Side-chain swaps in a nanobody against Immunity protein 50

Target, bacterial Immunity protein 50: MLSMRSTTTAVLERKAKVRTSFTTEPYELPWAGEARFFVHALEFDGDDTSLEFITQISPDGLHWCDLDDVRHRVDSVGVTSWLVTGFGQWLRLSCRVTGPEPAATVRIYLVGKS

Starting nanobody (VHH): EVQLVESGGRLVRTGGSLRLSCAASGFTGEVLMEGWFRQAPGKEREVVAAIFVEGGVTWHADFVKGRFTISRDNAKNTVYLQMNSLKPEDTAVYYCAALELLPGGEAYNYWGQGTQVTVSS

Folding the sequences together gives this model.
């Protein structure tokens, strides 16, 4: 029995140690009506490290605005997810990293409806 | 070659229980995530539950929380979906899926062929 390959799940951050605020690589999803982000916090190395994600959208992969004013806080090991709708062509996450000497390790997935 | 083989789908009554199995083989890279998706007639495929292999963290979609449980038997290289309190709305083809990360950084999605679950009134 053959397995089928697809691109319904993308890895936006493979296993990144983050110490400063960042954005994920742009991901084009022009025909999907819904998508789900998964943020897997694998490790927190700095005391009081906090990650705050906002979903961003773009018409061209170059110029970005916030999808909405919803913020997703991650400050412990585990998986956080949220559904996004109402986007156009491109998606990414913007992450604010805070703490005295912040450090966390994350993997970020985007699952599209196909 | 990577293979995912689902089994266990059948006809059950509303309120019934069912366990789906997915036997996996052939991975050469790191498996990041294994999961279950479903597709009902005329609808798009949707994620039901996932297990994130590093750390063994599970996630379940809100529409199945408290009713479905994903688990993994590492010795058998098999992922399960325990489905309780089944509703007619759960009728769908259920697909096993896996996400493999290769050393070069490419991620590949693999799908099984699906197993039919039908929940009758």
């Amino acid at each position: 029995m053959l397995s089928m390959r697809s691109t319904t799940t993308a890895v936006l951050e493979r296993k990144a140690k983050v110490r400063t605020s960042f954005t994920t690589e742009p991901y084009e999803l022009p025909w999907a009506g819904e998508a789900r982000f998964f943020v897997h916090a694998l490790e927190f190395d700095g005391d009081d490290t906090s990650l705050e994600f906002i979903t961003q959208i773009s018409p061209d992969g170059l110029h970005w605005c916030d999808l909405d004013d919803v913020r997703h806080r991650v400050d412990s090991v585990g998986v956080t997810s949220w559904l996004v709708t109402g986007f156009g062509q491109w998606l990414r996450l913007s992450c604010r990293v805070t703490g005295p000497e912040p450090a966390a390790t994350v993997r970020i997935y985007l699952v599209g409806k196909s | 070659e990577v293979q995912l083989v689902e089994s266990g789908g059948r006809l059950v009554r509303t309120g019934g229980s069912l366990r789906l199995s997915c036997a996996a083989s052939g991975f050469t890279g790191e498996v990041l995530m294994e999961g279950w998706f479903r597709q009902a007639p005329g609808k798009e495929r949707e994620v039901v539950a996932a297990i994130f292999v590093e750390g063994g963290v599970t996630w379940h979609a809100d529409f199945v929380k408290g009713r479905f449980t994903i688990s993994r038997d590492n010795a058998k290289n098999t992922v399960y979906l325990q489905m309780n309190s089944l509703k007619p709305e759960d009728t769908a083809v259920y697909y096993c899926a896996a996400l493999e990360l290769l050393p070069g950084g490419e991620a590949y999605n693999y799908w099984g062929q699906g197993t039919q679950v039908t929940v009758s009134s």

The site lies mostly on the target's beta strands. It offers aromatic and aliphatic surface (Val11, Phe38, Val79, Tyr109, Val111), a run of threonines (Thr7 to Thr9) and several basic residues (Arg36, Arg107 and Lys113, with Arg14 and Lys15 in a loop). The binder meets it with all three CDR loops and part of its framework. Numbering is sequential along each chain and follows no antibody scheme.

Every gain, loss and tie described here is a computed estimate, as is every structure, and none has been measured. Each step tests one swap against the parent sequence, meaning the best design up to that point.

Q: In the binder's CDR3, Asn109 lies against target Ser6 and Thr9 and hydrogen-bonds to both. What does N109V do?

A: The variant scores far below the parent sequence, so Asn109 stays. No reliable binding pose emerges. Valine's side chain cannot form hydrogen bonds, and the loss of the amide is the likely cause.

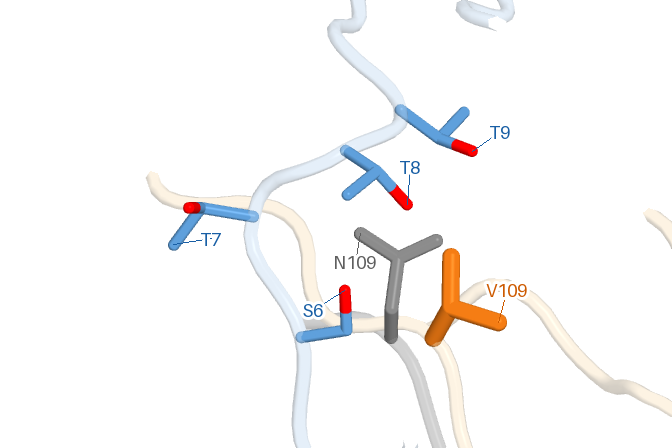
N109V beside target Ser6 to Thr9, with the old side chain in gray, the new one in orange and target residues in blue. Dashes in these pictures mark polar contacts in a single prediction; the text counts only contacts that most of the models share.

Q: Binder Leu32, in CDR1, rests against target Arg107 and Tyr109. How does L32F fare?

A: It is expected to be a much weaker binder and is dropped. The complex cannot be modelled with confidence, but a rigid ring may fit poorly in the space that leucine fills.

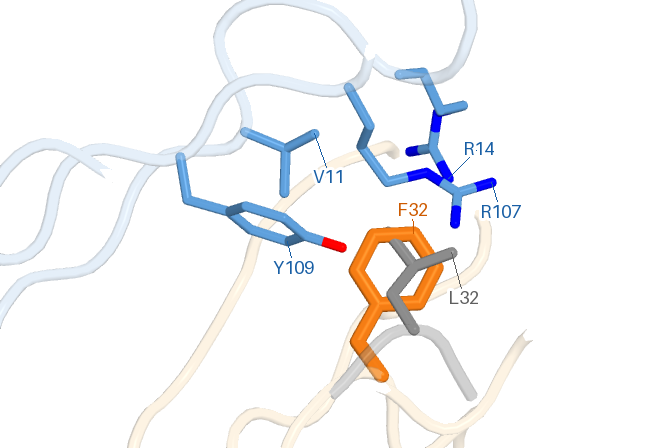
L32F with target Val11, Arg14, Arg107 and Tyr109.

Q: N109L puts leucine in place of the CDR3 asparagine that bonds to target Ser6 and Thr9. What follows?

A: This swap is expected to hurt badly, and Asn109 remains. The binder's placement becomes uncertain. Leucine is close to asparagine in size and branching, which suggests that the polar group is what counts here.

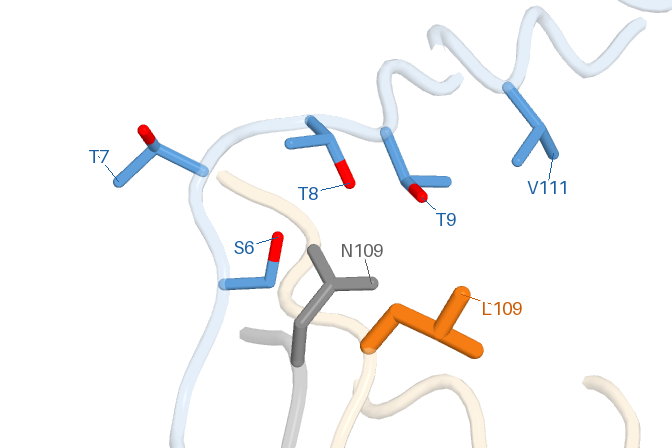
N109L near target Ser6 to Thr9 and Val111.

Q: Phe52 in the binder's CDR2 nestles among target Phe38, Val79 and Tyr109. What is the effect of F52I?

A: The modelled interface deteriorates sharply, so Phe52 is kept. The variant has no convincing pose. Isoleucine is also hydrophobic, but it probably cannot replace a broad, flat ring against two aromatic partners.

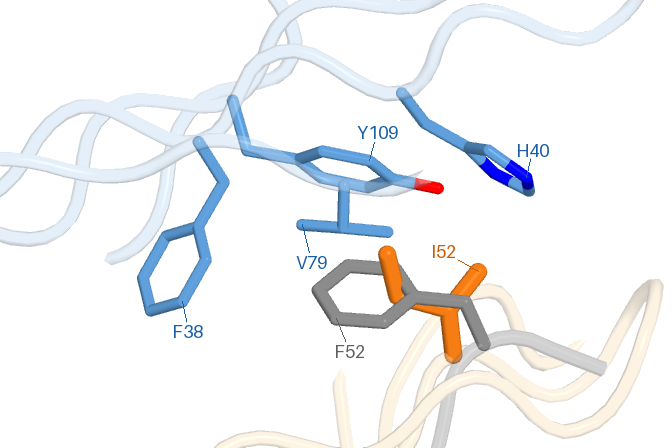
F52I among target Phe38, His40, Val79 and Tyr109.

Q: The backbone of binder Gly105, in CDR3, hydrogen-bonds to target Arg14. What happens with G105P?

A: It scores below the parent sequence and is set aside. Its contacts cannot be assigned reliably. Proline restricts the backbone and removes its NH, so the loop may no longer take the shape that reaches Arg14.

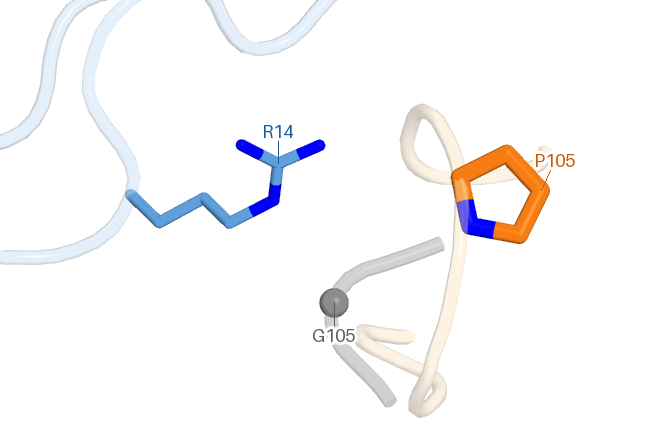
G105P near target Arg14, with the variant laid onto the parent's pose.

Q: Binder Glu54, in CDR2, forms salt bridges with target Lys15 and Arg107, makes a backbone hydrogen bond to His40 and touches Leu42. How does E54M compare?

A: A weaker binder is expected, and Glu54 stays. No trustworthy pose is found. Methionine could still offer packing, but it has no charge to pair with the two basic residues, which probably explains the loss.

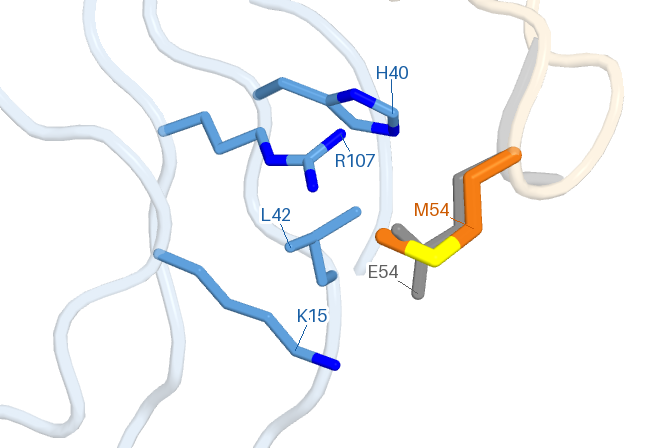
E54M with target Lys15, His40, Leu42 and Arg107.

Q: L32Y puts tyrosine where the CDR1 leucine meets target Arg107 and Tyr109. Does it help or hurt?

A: It is expected to hurt a great deal and is not kept. As with phenylalanine, the pose is left in doubt. Adding a hydroxyl apparently does not make up for the bulk of a ring.

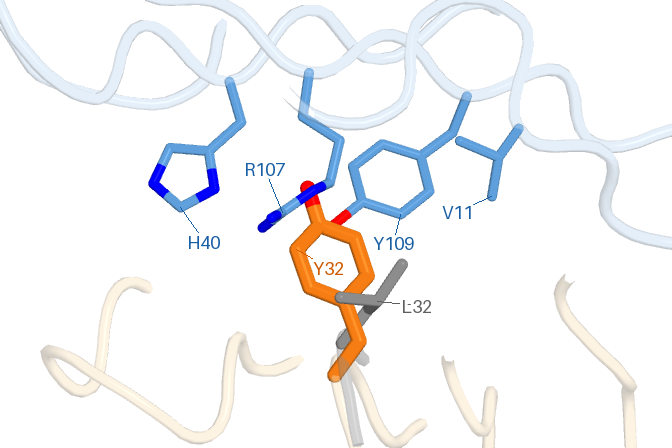
L32Y laid onto the parent's pose, with target Val11, His40, Arg107 and Tyr109.

Q: Leu101 in the binder's CDR3 leans on target Arg14. What comes of L101E?

A: The variant scores above the parent sequence and takes its place. Glu101 only grazes Arg14 in this model, and binder Gln113 loses its contact with target Met1. A negative charge near arginine is plausibly favorable, though so light a contact does not establish the reason.

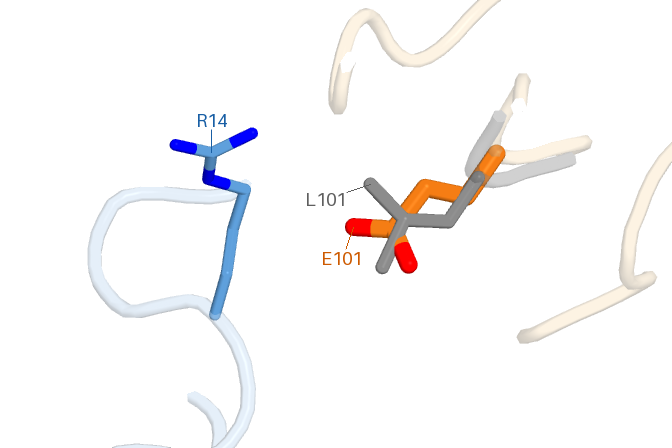
L101E next to target Arg14.

Q: In the parent sequence, which now carries Glu101, CDR1 residue Met33 just brushes target Thr9 and Tyr109. What does M33Y bring?

A: The modelled interface deteriorates, so Met33 remains. The tyrosine sits against both target residues and adds a hydrogen bond to Thr9. These contacts do not explain the decline, and they show that a design can touch more of the target yet fare worse.

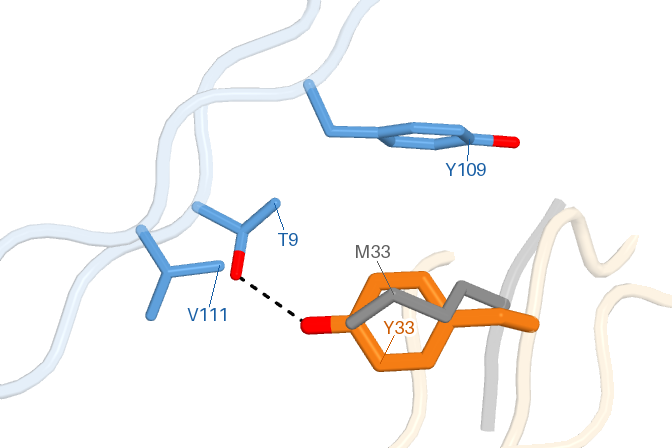
M33Y with target Thr9, Tyr109 and Val111.

Q: L32V shortens the CDR1 side chain that contacts target Arg107 and Tyr109. Where does this step land?

A: It scores far below the parent sequence and is discarded. No dependable pose is available to inspect. Valine may be too short to reach its partners, and together with the two rings it points to a need for leucine's particular shape.

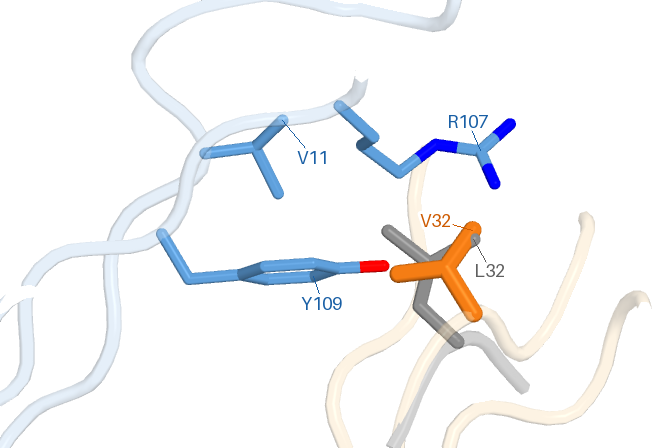
L32V with target Val11, Arg107 and Tyr109.

Q: L32D replaces the same leucine, beside target Arg107 and Tyr109, with an acid. What is the result?

A: The variant is expected to be a far weaker binder, and Leu32 stays. Asp32 still touches both residues, forming a salt bridge with Arg107 and a hydrogen bond with Tyr109. Those bonds may not repay the cost of stripping water from a charge and giving up leucine's nonpolar fit.

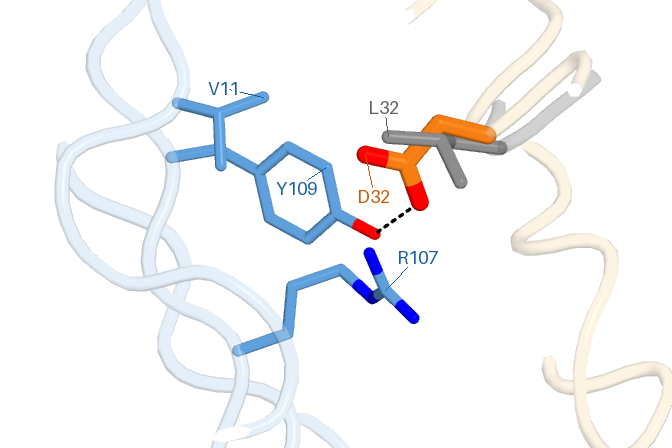
L32D with target Val11, Arg107 and Tyr109.

Q: Binder Ala107, in CDR3, makes only glancing contact with target Val11. How does A107T do?

A: The modelled interface improves, and Thr107 joins Glu101 in the parent sequence. Threonine now sits against Val11. Its extra bulk, including a methyl group, probably closes a gap that alanine leaves open.

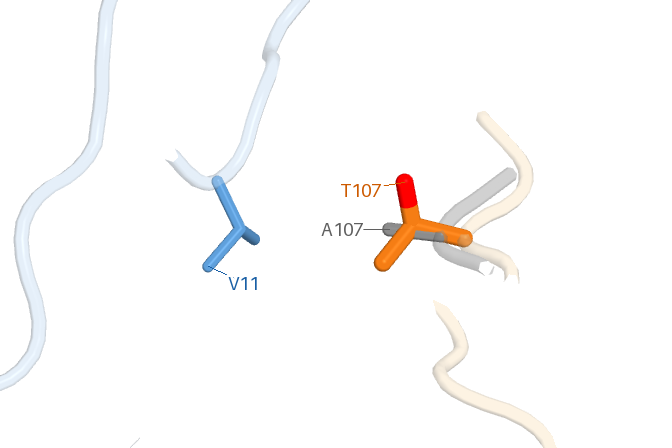
A107T beside target Val11.

Q: In this updated parent sequence, CDR3 residue Glu101 forms a salt bridge with target Arg14. What does E101T change?

A: The swap is expected to hurt, so Glu101 is retained. Threonine hydrogen-bonds to Arg14 but is neutral. Glutamate has now outscored both leucine and threonine, which supports a preference for negative charge here.

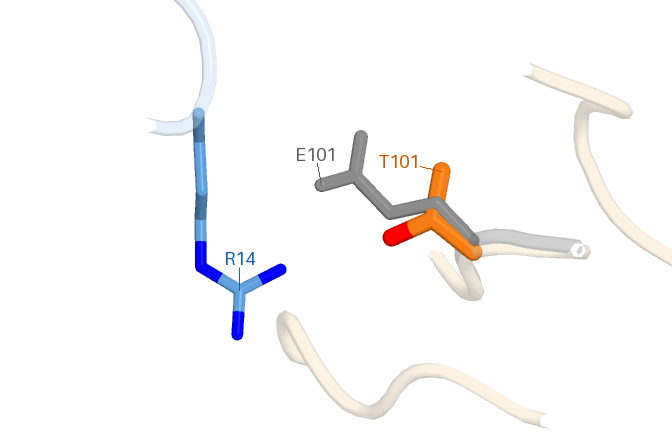
E101T beside target Arg14.

Q: Binder Asn109 in CDR3 now touches target Thr9 and hydrogen-bonds to its backbone. How does N109Q turn out?

A: It scores about level with the parent sequence, which keeps Asn109. Glutamine preserves both contacts and adds another hydrogen bond to Thr9, while the salt bridge from binder Glu101 to target Arg14 disappears. Set beside valine and leucine, this suggests that the amide matters more than the exact length.

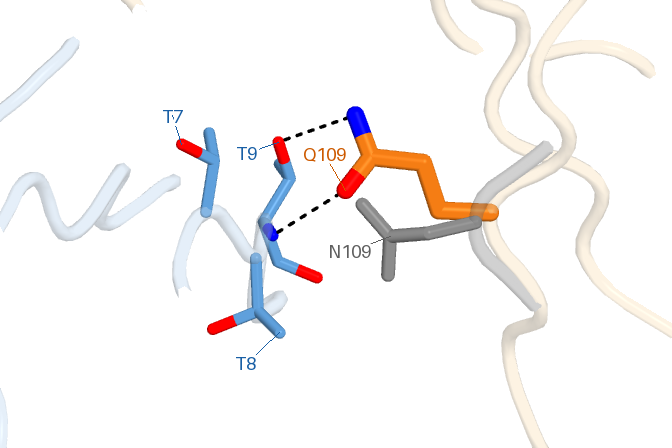
N109Q with target Thr7, Thr8 and Thr9.

Q: Val57 in the binder's CDR2 sits against target Val79. What is the effect of V57Y?

A: The variant is expected to be a weaker binder and is not carried forward. Tyrosine reaches target Gly78 as well as Val79, but binder Glu101 loses its salt bridge to target Arg14. The ring may shift how the binder sits. The lost bridge is a doubtful explanation by itself, since N109Q loses it at no net cost.

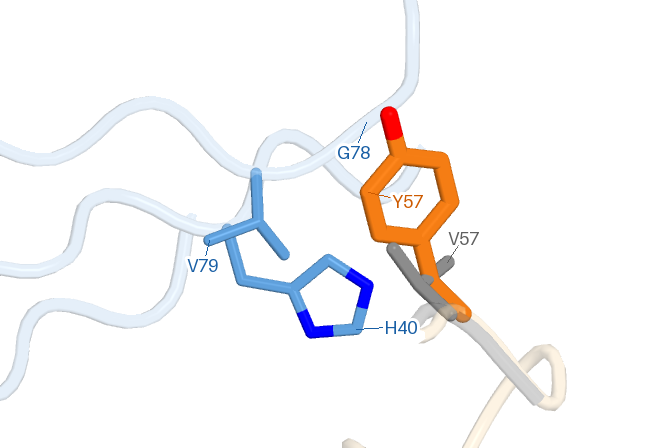
V57Y with target His40, Gly78 and Val79.

Q: The binder's own Glu34, in CDR1, has no consistent contact with the target. What does E34L do?

A: It is expected to help, and Leu34 enters the parent sequence. Leucine makes no lasting target contact either, so contacts do not account for the gain. One possibility is that a nonpolar residue here better supports the binder's own loops.

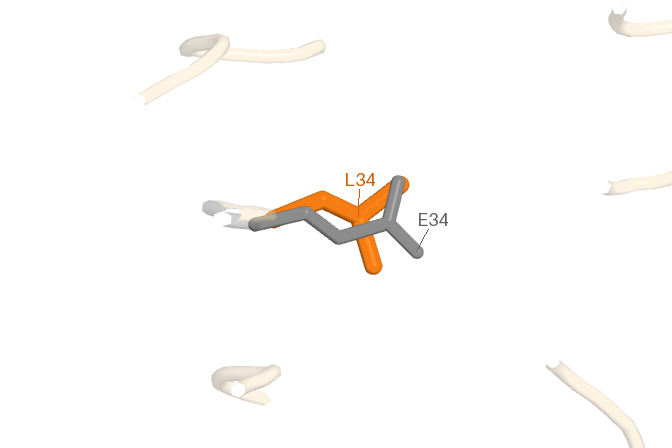
E34L in the binder, with no target residue close enough to be drawn.

Q: Binder Trp59, in CDR2, lies across target Arg36, Phe38 and Ser81. How does W59R fare?

A: The modelled interface deteriorates severely, and Trp59 stays. The variant cannot be placed on the target with confidence. Arginine gives up the wide indole surface and would bring a positive charge close to Arg36, and both changes probably contribute.

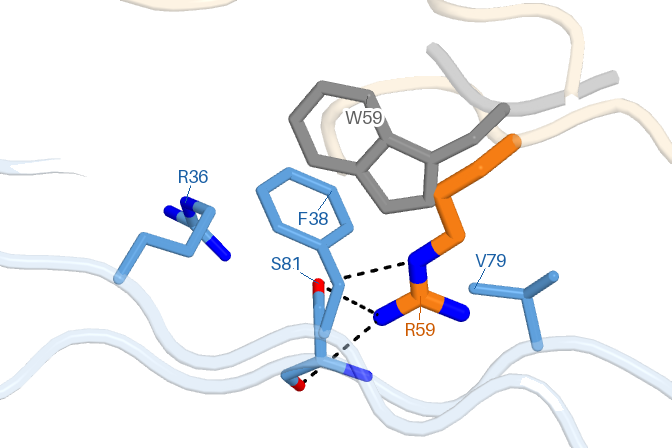
W59R with target Arg36, Phe38, Val79 and Ser81.

The best design of the series carries E34L, L101E and A107T. It scores far above the starting nanobody, and its interface is predicted with confidence.

Final sequence: EVQLVESGGRLVRTGGSLRLSCAASGFTGEVLMLGWFRQAPGKEREVVAAIFVEGGVTWHADFVKGRFTISRDNAKNTVYLQMNSLKPEDTAVYYCAALEELPGGETYNYWGQGTQVTVSS

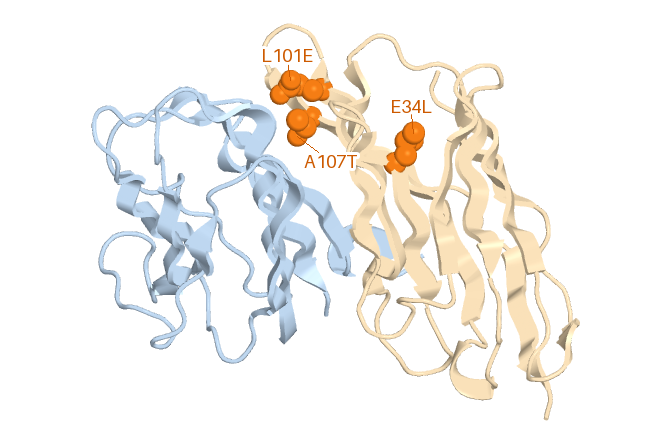
The whole final complex, with the target in pale blue, the binder in pale orange and the side chains that differ from the start as orange spheres.

Against this target, the predictions favor a closely fitted nonpolar core. That means leucine at binder position 32 against target Arg107 and Tyr109, phenylalanine at 52 among target Phe38, Val79 and Tyr109, and tryptophan at 59 over target Arg36, Phe38 and Ser81. Binder Leu99 and framework residues Phe37, Glu44, Arg45, Glu46 and Trp111 also touch the target in the final model, though no swap tests them.

Around that core, the predictions favor glutamate at binder position 54 for target Lys15 and Arg107, glutamate at 101 near target Arg14, and an amide at 109 to hydrogen-bond with target Thr9. They also prefer glycine to proline at 105, threonine to alanine at 107 beside target Val11, and leucine to glutamate at 34. On the binder, they argue against a ring, a shorter side chain or an acid at 32, loss of the aromatic at 52 or 59, loss of the charge at 54 or 101, an aliphatic residue at 109, and tyrosine at 33 or 57, even where it adds contacts.